# Fitting an antibody to the helices of an HMA domain

The surface in question lay on an HMA domain-containing protein from a Porphyromonadaceae bacterium. Two helical stretches and their adjoining loops presented a mix of leucine, methionine, polar and charged side chains, and an antibody Fv was modelled across them. Every structure and outcome here was computed, and none has been tested by experiment.

Target sequence: MQKSIYHIEKMDCPSEEQLIRMKLEPMEGIQSLVFDLPGRTLEVYHTADADAILSALETLQLQSTRGGGFHHCRERGVPHIAVG

Starting antibody: VH: QVQLQQPGAELVKPGASVKLSCKASGYDFTYSIMHWVKQRPGRGLEWIGRIIPFNGRTAYNEKFKSKATLTVDKPSSTAYMALSSLTSADSAVYYCARDPLFGPVAMDYWGQGTTLTVSS VL: QAVVTQESALTTSPGETVTLTCRSSTGAVTGGDLANWVQEKPDHLFTGLIGGTSKRVPGVPARFSGSLIGDKAALTITGGQTEDEAIYFCALHDSGLWVFGGGTKLTVL

Predicted structure:
């Protein structure tokens, strides 16, 4: 069981989360997905090849890379920052 | 019951433009991907590009970036490919192919193809 | 742009097992290439068989299987039937783009 972290630059609203879930959840070797929309990151718990997961994400053209990052919602000019 | 309906034939003159259609039914068109593929005799298949109806995002084979433009009309569940500045090299059969989005399969159902003839 | 290469033609017999291969000019084919296999029958009847290297499209007969063998993607037809006579294309993915192989004409005699 591995954990991989992906940065998905265009994952800024729940609708993109829906696309990603539809793409990845049926794949063999995907255990669970943890979304952080503010951080534009996706944690994947998996036995599948991490590069195959990245490639599947790339088919969605959301500017996916392996690693972490910072985010914006798709609506421009209004950044939202949650402070705990 | 997934169906992709394409016109069977189009006849156009060199230098003109054409807009090929692909009407989808039997599945959720918005949450899917539509691919377009060119087939010429003896040349196999060439992937032209694809479009995601949900957000309109496209990707193109570099060879076709200046030739093809992909669009969708979500209310009618129809994908379109516009081809510009037509030459005899554009004479081919053009297919749309569905990517159901879920899982790793990219092109499960195909249209019957539109035979485009560019005739001087 | 990668060149995807397949056998141009193969011949098999009913009941035999045949394996078609798909190689990339840029290196070994891996799970990250998301290999897809598509069947073309007359007249221009295309159907998807396999994607993501090994995932069978629902409704595709179990005699079709996909795998990686060495540096190549492979489509294996176990116990081939006369109706399997067709052209088989593979497609490989890289960075949001797809490239088709040249296709393999499978003859079943």
């Amino acid at each position: 069981m591995q954990k991989s972290i992906y940065h998905i630059e265009k994952m800024d609203c729940p609708s993109e989360e829906q696309l990603i879930r539809m793409k990845l959840e049926p794949m063999e070797g995907i255990q669970s997905l943890v979304f952080d929309l503010p951080g534009r990151t996706l944690e994947v718990y998996h036995t599948a090849d991490a590069d195959a997961i990245l490639s599947a994400l790339e088919t969605l053209q959301l500017q996916s890379t392996r690693g972490g990052g910072f985010h914006h919602c798709r609506e421009r000019g209004v950044p939202h920052i949650a402070v705990g | 019951q997934v169906q992709l309906q394409q016109p069977g034939a189009e006849l156009v003159k060199p230098g003109a433009s054409v807009k090929l259609s692909c009407k989808a039914s039997g599945y959720d068109f918005t949450y899917s991907i539509m691919h377009w593929v060119k087939q010429r005799p003896g040349r196999g298949l060439e992937w032209i590009g694809r479009i995601i109806p949900f957000n309109g995002r496209t990707a193109y084979n570099e060879k076709f970036k200046s030739k093809a433009t992909l669009t969708v009309d979500k209310p009618s569940s129809t994908a379109y490919m516009a081809l510009s500045s037509l030459t005899s090299a554009d004479s081919a059969v053009y297919y749309c192919a569905r990517d159901p989005l879920f899982g790793p399969v990219a092109m499960d159902y195909w249209g019957q193809g539109t035979t485009l003839t560019v005739s001087s | 742009q990668a060149v995807v290469t397949q056998e141009s033609a193969l011949t098999t017999s009913p009941g035999e097992t045949v394996t078609l291969t798909c190689r990339s000019s840029t290196g070994a084919v891996t799970g990250g290439d998301l290999a897809n296999w598509v069947q073309e029958k007359p007249d221009h009847l295309f159907t998807g068989l396999i994607g993501g290297t090994s995932k069978r499209v629902p409704g595709v007969p179990a005699r079709f299987s996909g795998s990686l063998i060495g540096d190549k993607a492979a489509l294996t037809i176990t116990g081939g039937q006369t109706e399997d006579e067709a052209i088989y294309f593979c497609a490989l993915h890289d960075s949001g783009l797809w490239v088709f192989g040249g296709g393999t004409k499978l003859t079943v005699l």

Residues are numbered sequentially along each chain, not by an antibody scheme. At the start, the heavy chain covered target Leu19, Met22 and Lys23 and reached over to Leu60 and Gln61, while the light chain sat around target Ser55. Each mutant was made from the best design so far, called the working design.

## Around target Ser55 and Pro26

Light-chain G32L, in CDR-L1, was predicted to be deleterious. Leucine kept the glycine's backbone hydrogen bond to target Ser55 and also leaned against Asp51. A greasy side chain may be a poor neighbour for that carboxylate, though heavy-chain contacts shifted too. Glycine stayed.

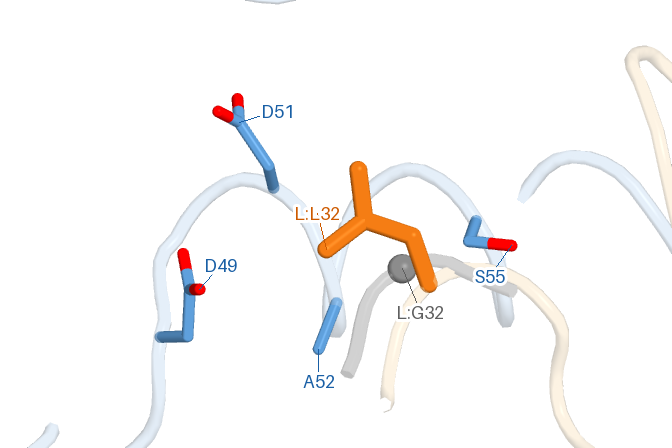
Light-chain G32L beside target Asp51 and Ser55, with the old side chain in gray, the new one in orange and target residues in blue. The close-ups each come from a single predicted structure, whose polar contacts are dashed; the discussion ignores those that don't recur across predictions.

Heavy-chain F102W with light-chain H93F was expected to help, and both entered the working design. In CDR-H3, tryptophan rested on target Pro26 as phenylalanine had, offering a broader aromatic face to the proline ring. In CDR-L3, the new phenylalanine kept histidine's contacts with target Ser55 and Thr59 and added Glu58. Either change could have supplied the gain.

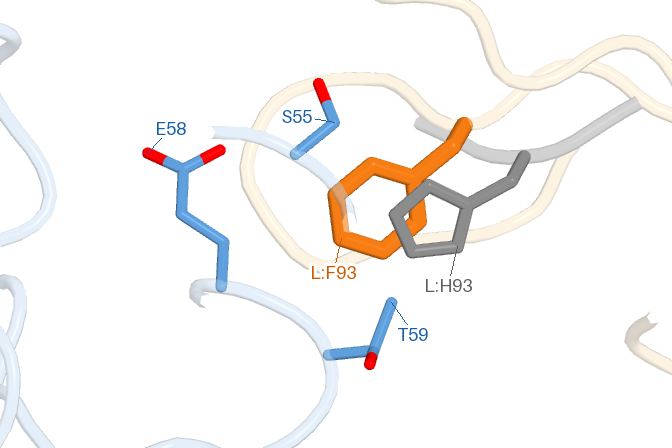
Light-chain H93F next to target Ser55, Glu58 and Thr59.

A mutant carrying heavy-chain F54S and W102L was predicted to be damaging and was set aside. Phe54, in CDR-H2, had lain against target Ser15, whereas serine only grazed Leu19. Leucine at 102 merely brushed target Met22 and Pro26. Both smaller side chains probably left surface uncovered.

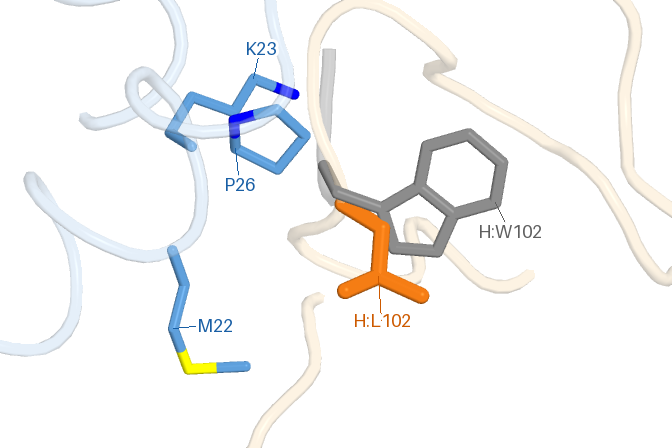
Heavy-chain W102L near target Met22, Lys23 and Pro26.

## CDR-H3 and the neighbouring loops

Heavy-chain P104K plus light-chain G31N was expected to hurt badly. The proline had lightly touched target Met27, and the glycine's backbone had hydrogen-bonded to target Asp49. The mutant could not be placed reliably on the target, so there were no new contacts to interpret. Proline and glycine both have unusual backbone preferences, and replacing them may have reshaped the loops. Neither change was kept.

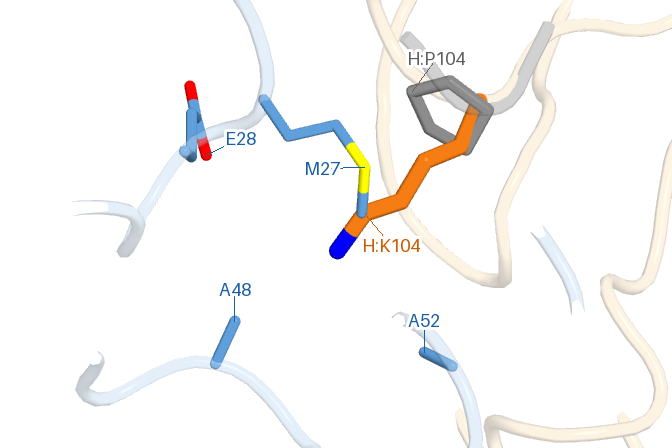
Heavy-chain P104K, laid onto the earlier design's pose, near target Met27, Glu28 and Ala52.

Combining heavy-chain P104M with light-chain G32Y was predicted to be severely deleterious. The light touch on target Met27 and the backbone bond to Ser55 gave way to another uncertain binding position, and the mutant was dropped. Losing heavy-chain Pro104 was the common thread with the previous mutant, although that loss was never tested alone.

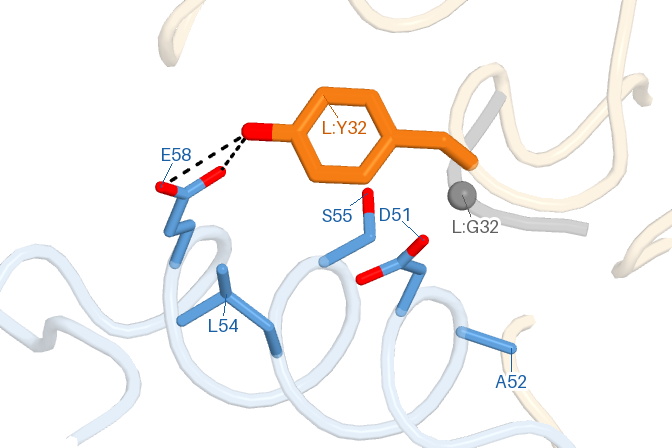
Light-chain G32Y with target Asp51, Ser55 and Glu58.

Heavy-chain G103Y and light-chain L34Q together were expected to hurt. Gly103 had used its backbone to hydrogen-bond with target Lys23, including a main-chain to main-chain link, and tyrosine kept only a faint contact there. Glutamine gained hydrogen bonds to target Ser55 but gave up leucine's contact with Ala52. The new bonds apparently did not cover the losses, so the working design stood.

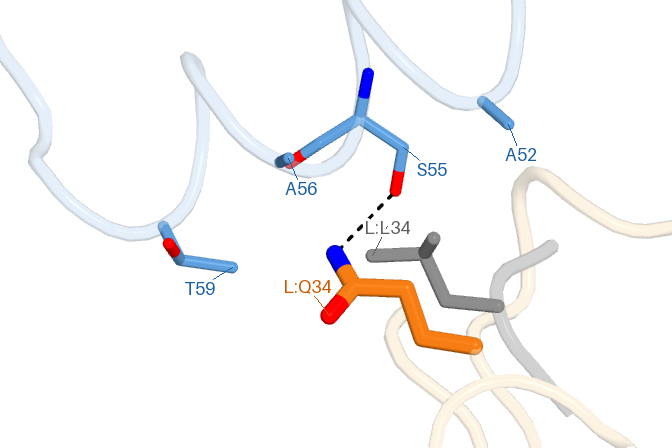
Light-chain L34Q among target Ala52, Ser55, Ala56 and Thr59.

On its own, light-chain F93T was predicted to be neutral and was not adopted. Phenylalanine had covered target Ser55, Glu58 and Thr59, while threonine only skimmed Ser55 and Thr59. Contacts appeared elsewhere, including a backbone hydrogen bond from light-chain Ser95 to target Gln61. The ring therefore seemed dispensable despite all it touched.

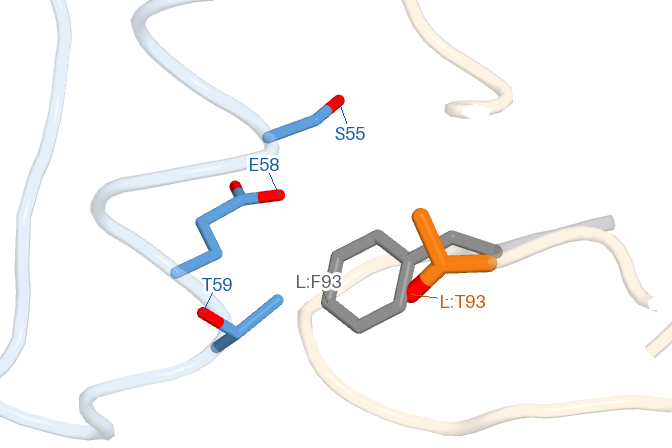
Light-chain F93T facing target Ser55, Glu58 and Thr59.

The heavy-chain pair I33D and G103Q was predicted to be deleterious and went no further. Position 33, in CDR-H1, stayed in marginal contact with target Thr59. Glutamine at 103 lost the backbone bonds to target Lys23, and the adjacent heavy-chain Trp102 came away from target Pro26. Glycine may be what let this loop approach so closely, though the new aspartate could also have carried a cost.

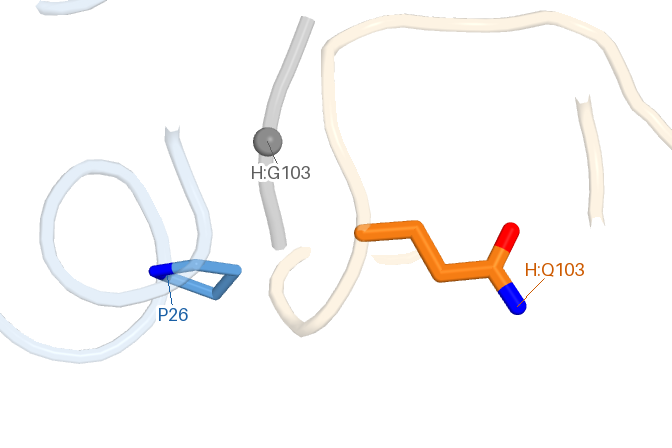
Heavy-chain G103Q near target Pro26, with the old binder laid onto the new pose.

## Target Lys23 and Asp51

Heavy-chain L101V with light-chain G32K was predicted to be advantageous, and this mutant became the working design. Valine kept leucine's contacts with target Leu19 and Met22 and nestled against Lys23 in place of a backbone hydrogen bond. Heavy-chain Gly103 gained a main-chain bond to target Met22, suggesting that the loop had settled closer. The new lysine kept the backbone bond to target Ser55 and reached Asp51. Its positive charge plausibly suited that spot better than leucine had, although no salt bridge was seen and the two changes were not separated.

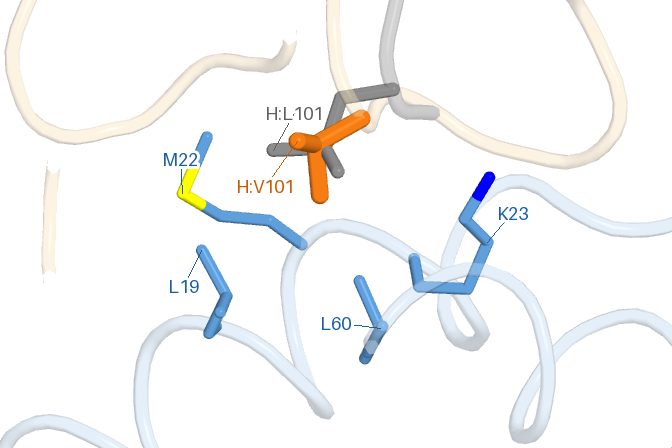
Heavy-chain L101V amid target Leu19, Met22, Lys23 and Leu60.

Heavy-chain D99E alongside light-chain K32G was expected to hurt. The longer glutamate formed a salt bridge with target Lys23, which aspartate had scarcely reached. However, the light chain lost its contact with target Asp51, and heavy-chain Gly103 lost its bond to target Met22. An attractive new salt bridge was not enough to carry the pair, and both changes were discarded.

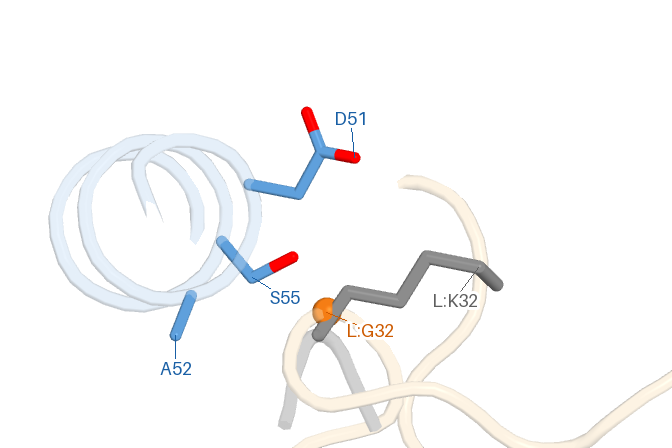
Light-chain K32G beside target Asp51, Ala52 and Ser55.

Introducing heavy-chain F54N and V101Q was predicted to be damaging, leaving the working design as it was. Asparagine traded phenylalanine's hold on target Ser15 and Glu16 for glancing contacts. Glutamine hydrogen-bonded to target Lys23 and still met Met22, but lost Leu19. Polar amides were probably poor substitutes for hydrophobic packing along this helix.

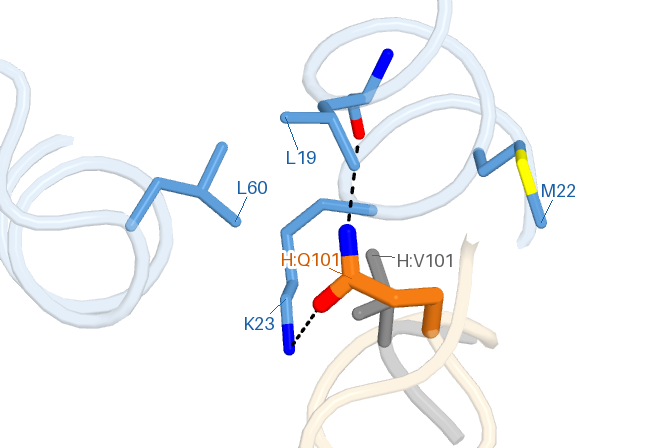
Heavy-chain V101Q with target Leu19, Met22 and Lys23.

## Along both target helices

A mutant with heavy-chain Y31F, heavy-chain R50M and light-chain S54H was predicted to be beneficial, and all three were carried forward. Tyrosine in CDR-H1 had contacted target Gln18 and Met22. Without the hydroxyl, the ring also reached Ser15 and Leu19, perhaps because it could sit more snugly on nonpolar surface. Methionine lay against target Gln61, replacing arginine's hydrogen bonds to Thr59 and Gln61. In CDR-L2, histidine just reached target Glu28, where serine had made no lasting contact. The gain could not be assigned to any one change.

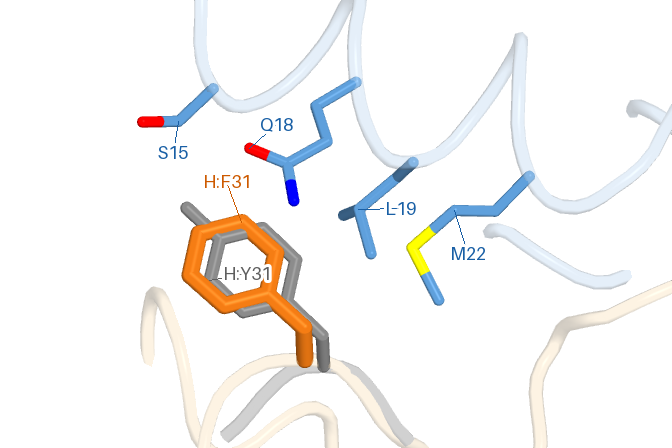
Heavy-chain Y31F over target Ser15, Gln18, Leu19 and Met22.

Heavy-chain F31Y paired with light-chain L34F was predicted to be deleterious, so neither was retained. Restoring the hydroxyl came with loss of the contacts to target Ser15 and Leu19. The light-chain phenylalanine exchanged leucine's contact with target Ser55 for Lys23, Ala56 and Thr59, while heavy-chain Ile52 lost target Leu60. The bulkier ring may have nudged the antibody out of position.

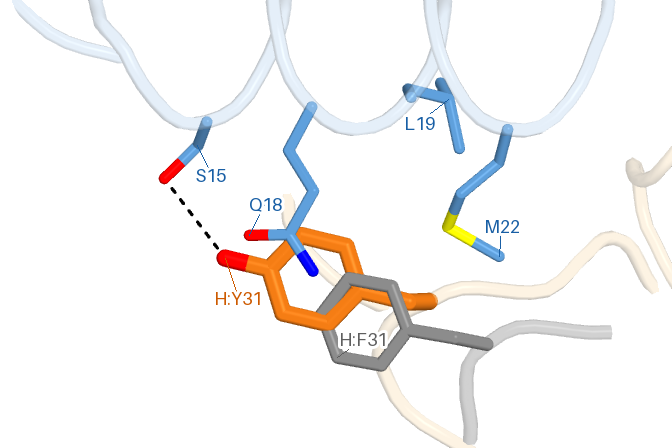
Heavy-chain F31Y alongside target Ser15, Gln18, Leu19 and Met22.

The single change light-chain F93A was expected to help and joined the working design. Alanine gave up the ring's contacts with target Ser55, Glu58 and Thr59 and made no stable ones of its own, so the contacts did not explain the gain. A very small side chain might have eased the fit of nearby loops. The result also suggested that heavy-chain F102W had been the useful half of its earlier pairing.

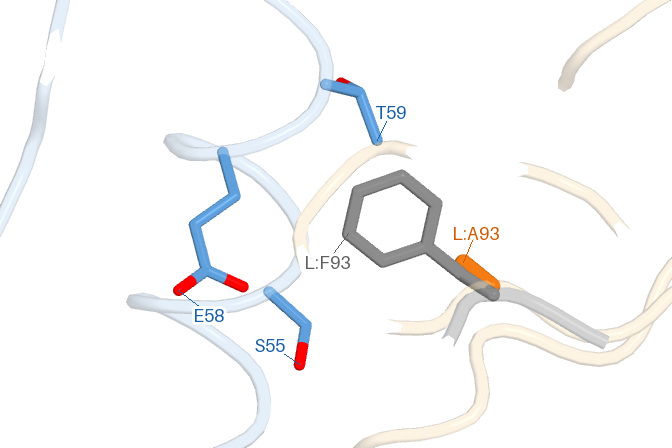
Light-chain F93A opposite target Ser55, Glu58 and Thr59.

Together, heavy-chain F31G and G103Y were predicted to be damaging and were rejected. Removing the ring at 31 reduced a broad contact with the target helix to a slight touch on Met22. Tyrosine at 103 lost the backbone bonds to target Met22 and Lys23, echoing the earlier replacements of that glycine.

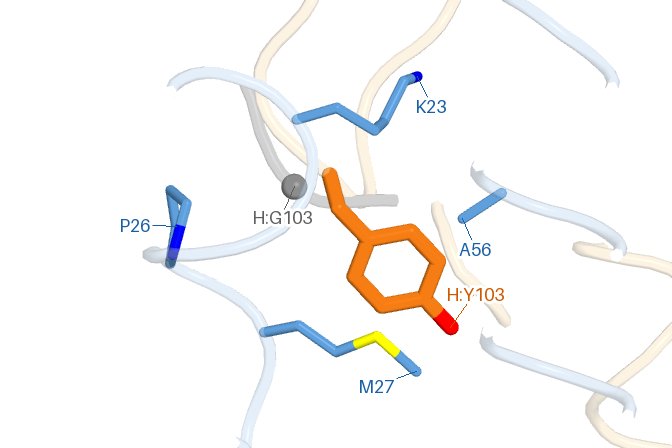
Heavy-chain G103Y near target Lys23, Pro26 and Met27.

Heavy-chain V101F and V105T with light-chain S95N were expected to hurt greatly, and none was kept. Phenylalanine still met target Leu19 and Met22 but swapped Lys23 for Leu60. Threonine lost a faint contact with target Lys23, and asparagine remained peripheral near target Glu58 and Gln61. Heavy-chain Phe31 and Phe54 lost target Ser15 and Glu16, respectively. A large ring at 101 may have wedged the surfaces apart, though the other changes clouded that reading.

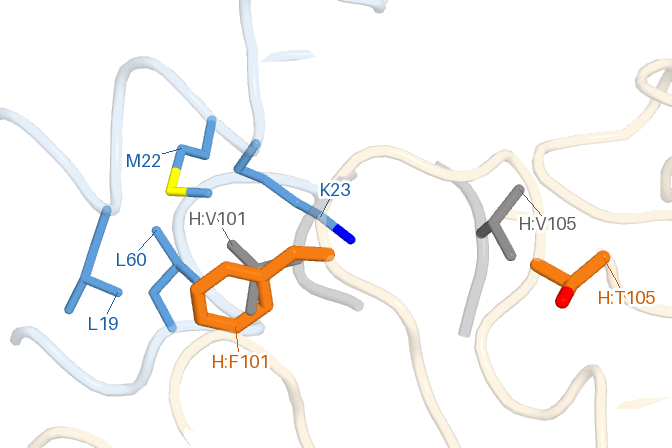
Heavy-chain V101F and V105T with target Leu19, Met22, Lys23 and Leu60.

## The target from Ser55 to Gln61

Heavy-chain I52S, in CDR-H2, was predicted to be tolerated, with no clear gain, so isoleucine stayed. Serine lost the contact with target Leu60, but heavy-chain Ile33 and Val101 took it up. That handover may explain why the change mattered so little.

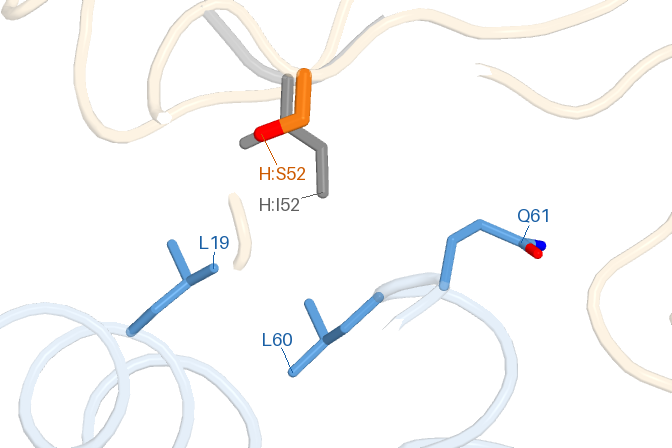
Heavy-chain I52S near target Leu19, Leu60 and Gln61.

Light-chain L34F by itself was predicted to be deleterious, and leucine remained. The ring again left target Ser55 for Lys23 and Ala56, and a new hydrogen bond from light-chain His54 to target Glu28 did not compensate. Phenylalanine was probably too bulky here. It could also have accounted for the earlier loss when paired with heavy-chain F31Y.

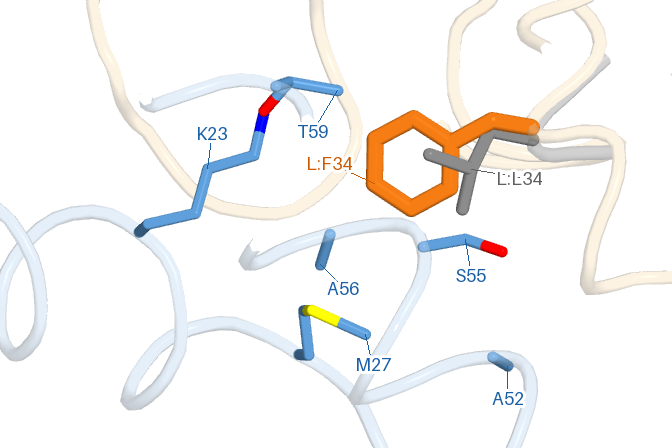
Light-chain L34F among target Lys23, Ser55 and Ala56.

## The whole interface

The best design carried heavy-chain Y31F, R50M, L101V and F102W with light-chain G32K, S54H and H93A. It was predicted to be far better than the starting antibody, and its interface was modelled with confidence.

Its sequence: VH: QVQLQQPGAELVKPGASVKLSCKASGYDFTFSIMHWVKQRPGRGLEWIGMIIPFNGRTAYNEKFKSKATLTVDKPSSTAYMALSSLTSADSAVYYCARDPVWGPVAMDYWGQGTTLTVSS VL: QAVVTQESALTTSPGETVTLTCRSSTGAVTGKDLANWVQEKPDHLFTGLIGGTHKRVPGVPARFSGSLIGDKAALTITGGQTEDEAIYFCALADSGLWVFGGGTKLTVL

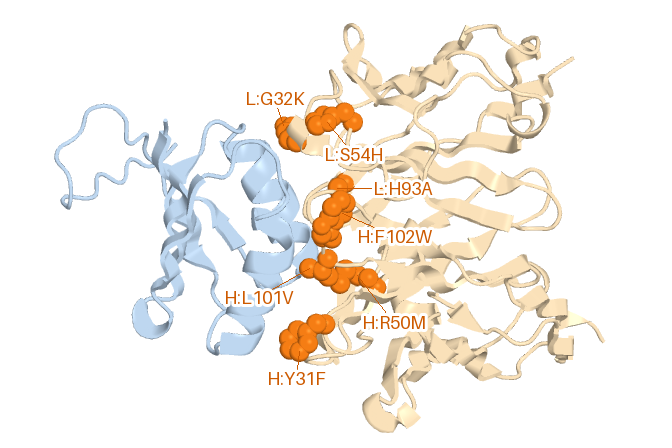
The whole final complex, with the target in pale blue, the binder in pale orange and side chains that differ from the start as orange spheres.

The predictions favored hydrophobic heavy-chain cover for the target from Ser15 to Pro26: aromatic rings at 31, 54 and 102, and a compact valine at 101. They also favored keeping heavy-chain Gly103, whose backbone bonded to target Met22 and Lys23, and Pro104 beside it. Heavy-chain Met50 and Ile52 covered target Gln61 and Leu60, though the isoleucine was replaceable. On the light chain, they preferred lysine at 32 next to target Asp51, leucine at 34 against target Ser55, and a small alanine at 93.

The predictions argued against replacing the heavy-chain glycine and proline at 103 and 104, stripping away those aromatic rings, or putting a polar or bulky side chain at heavy-chain 101. Those warnings came from combined changes and remain tentative for any single position. The cleanest evidence came from the light chain, where single changes favored alanine over phenylalanine at 93 and disfavored leucine at 32 and phenylalanine at 34.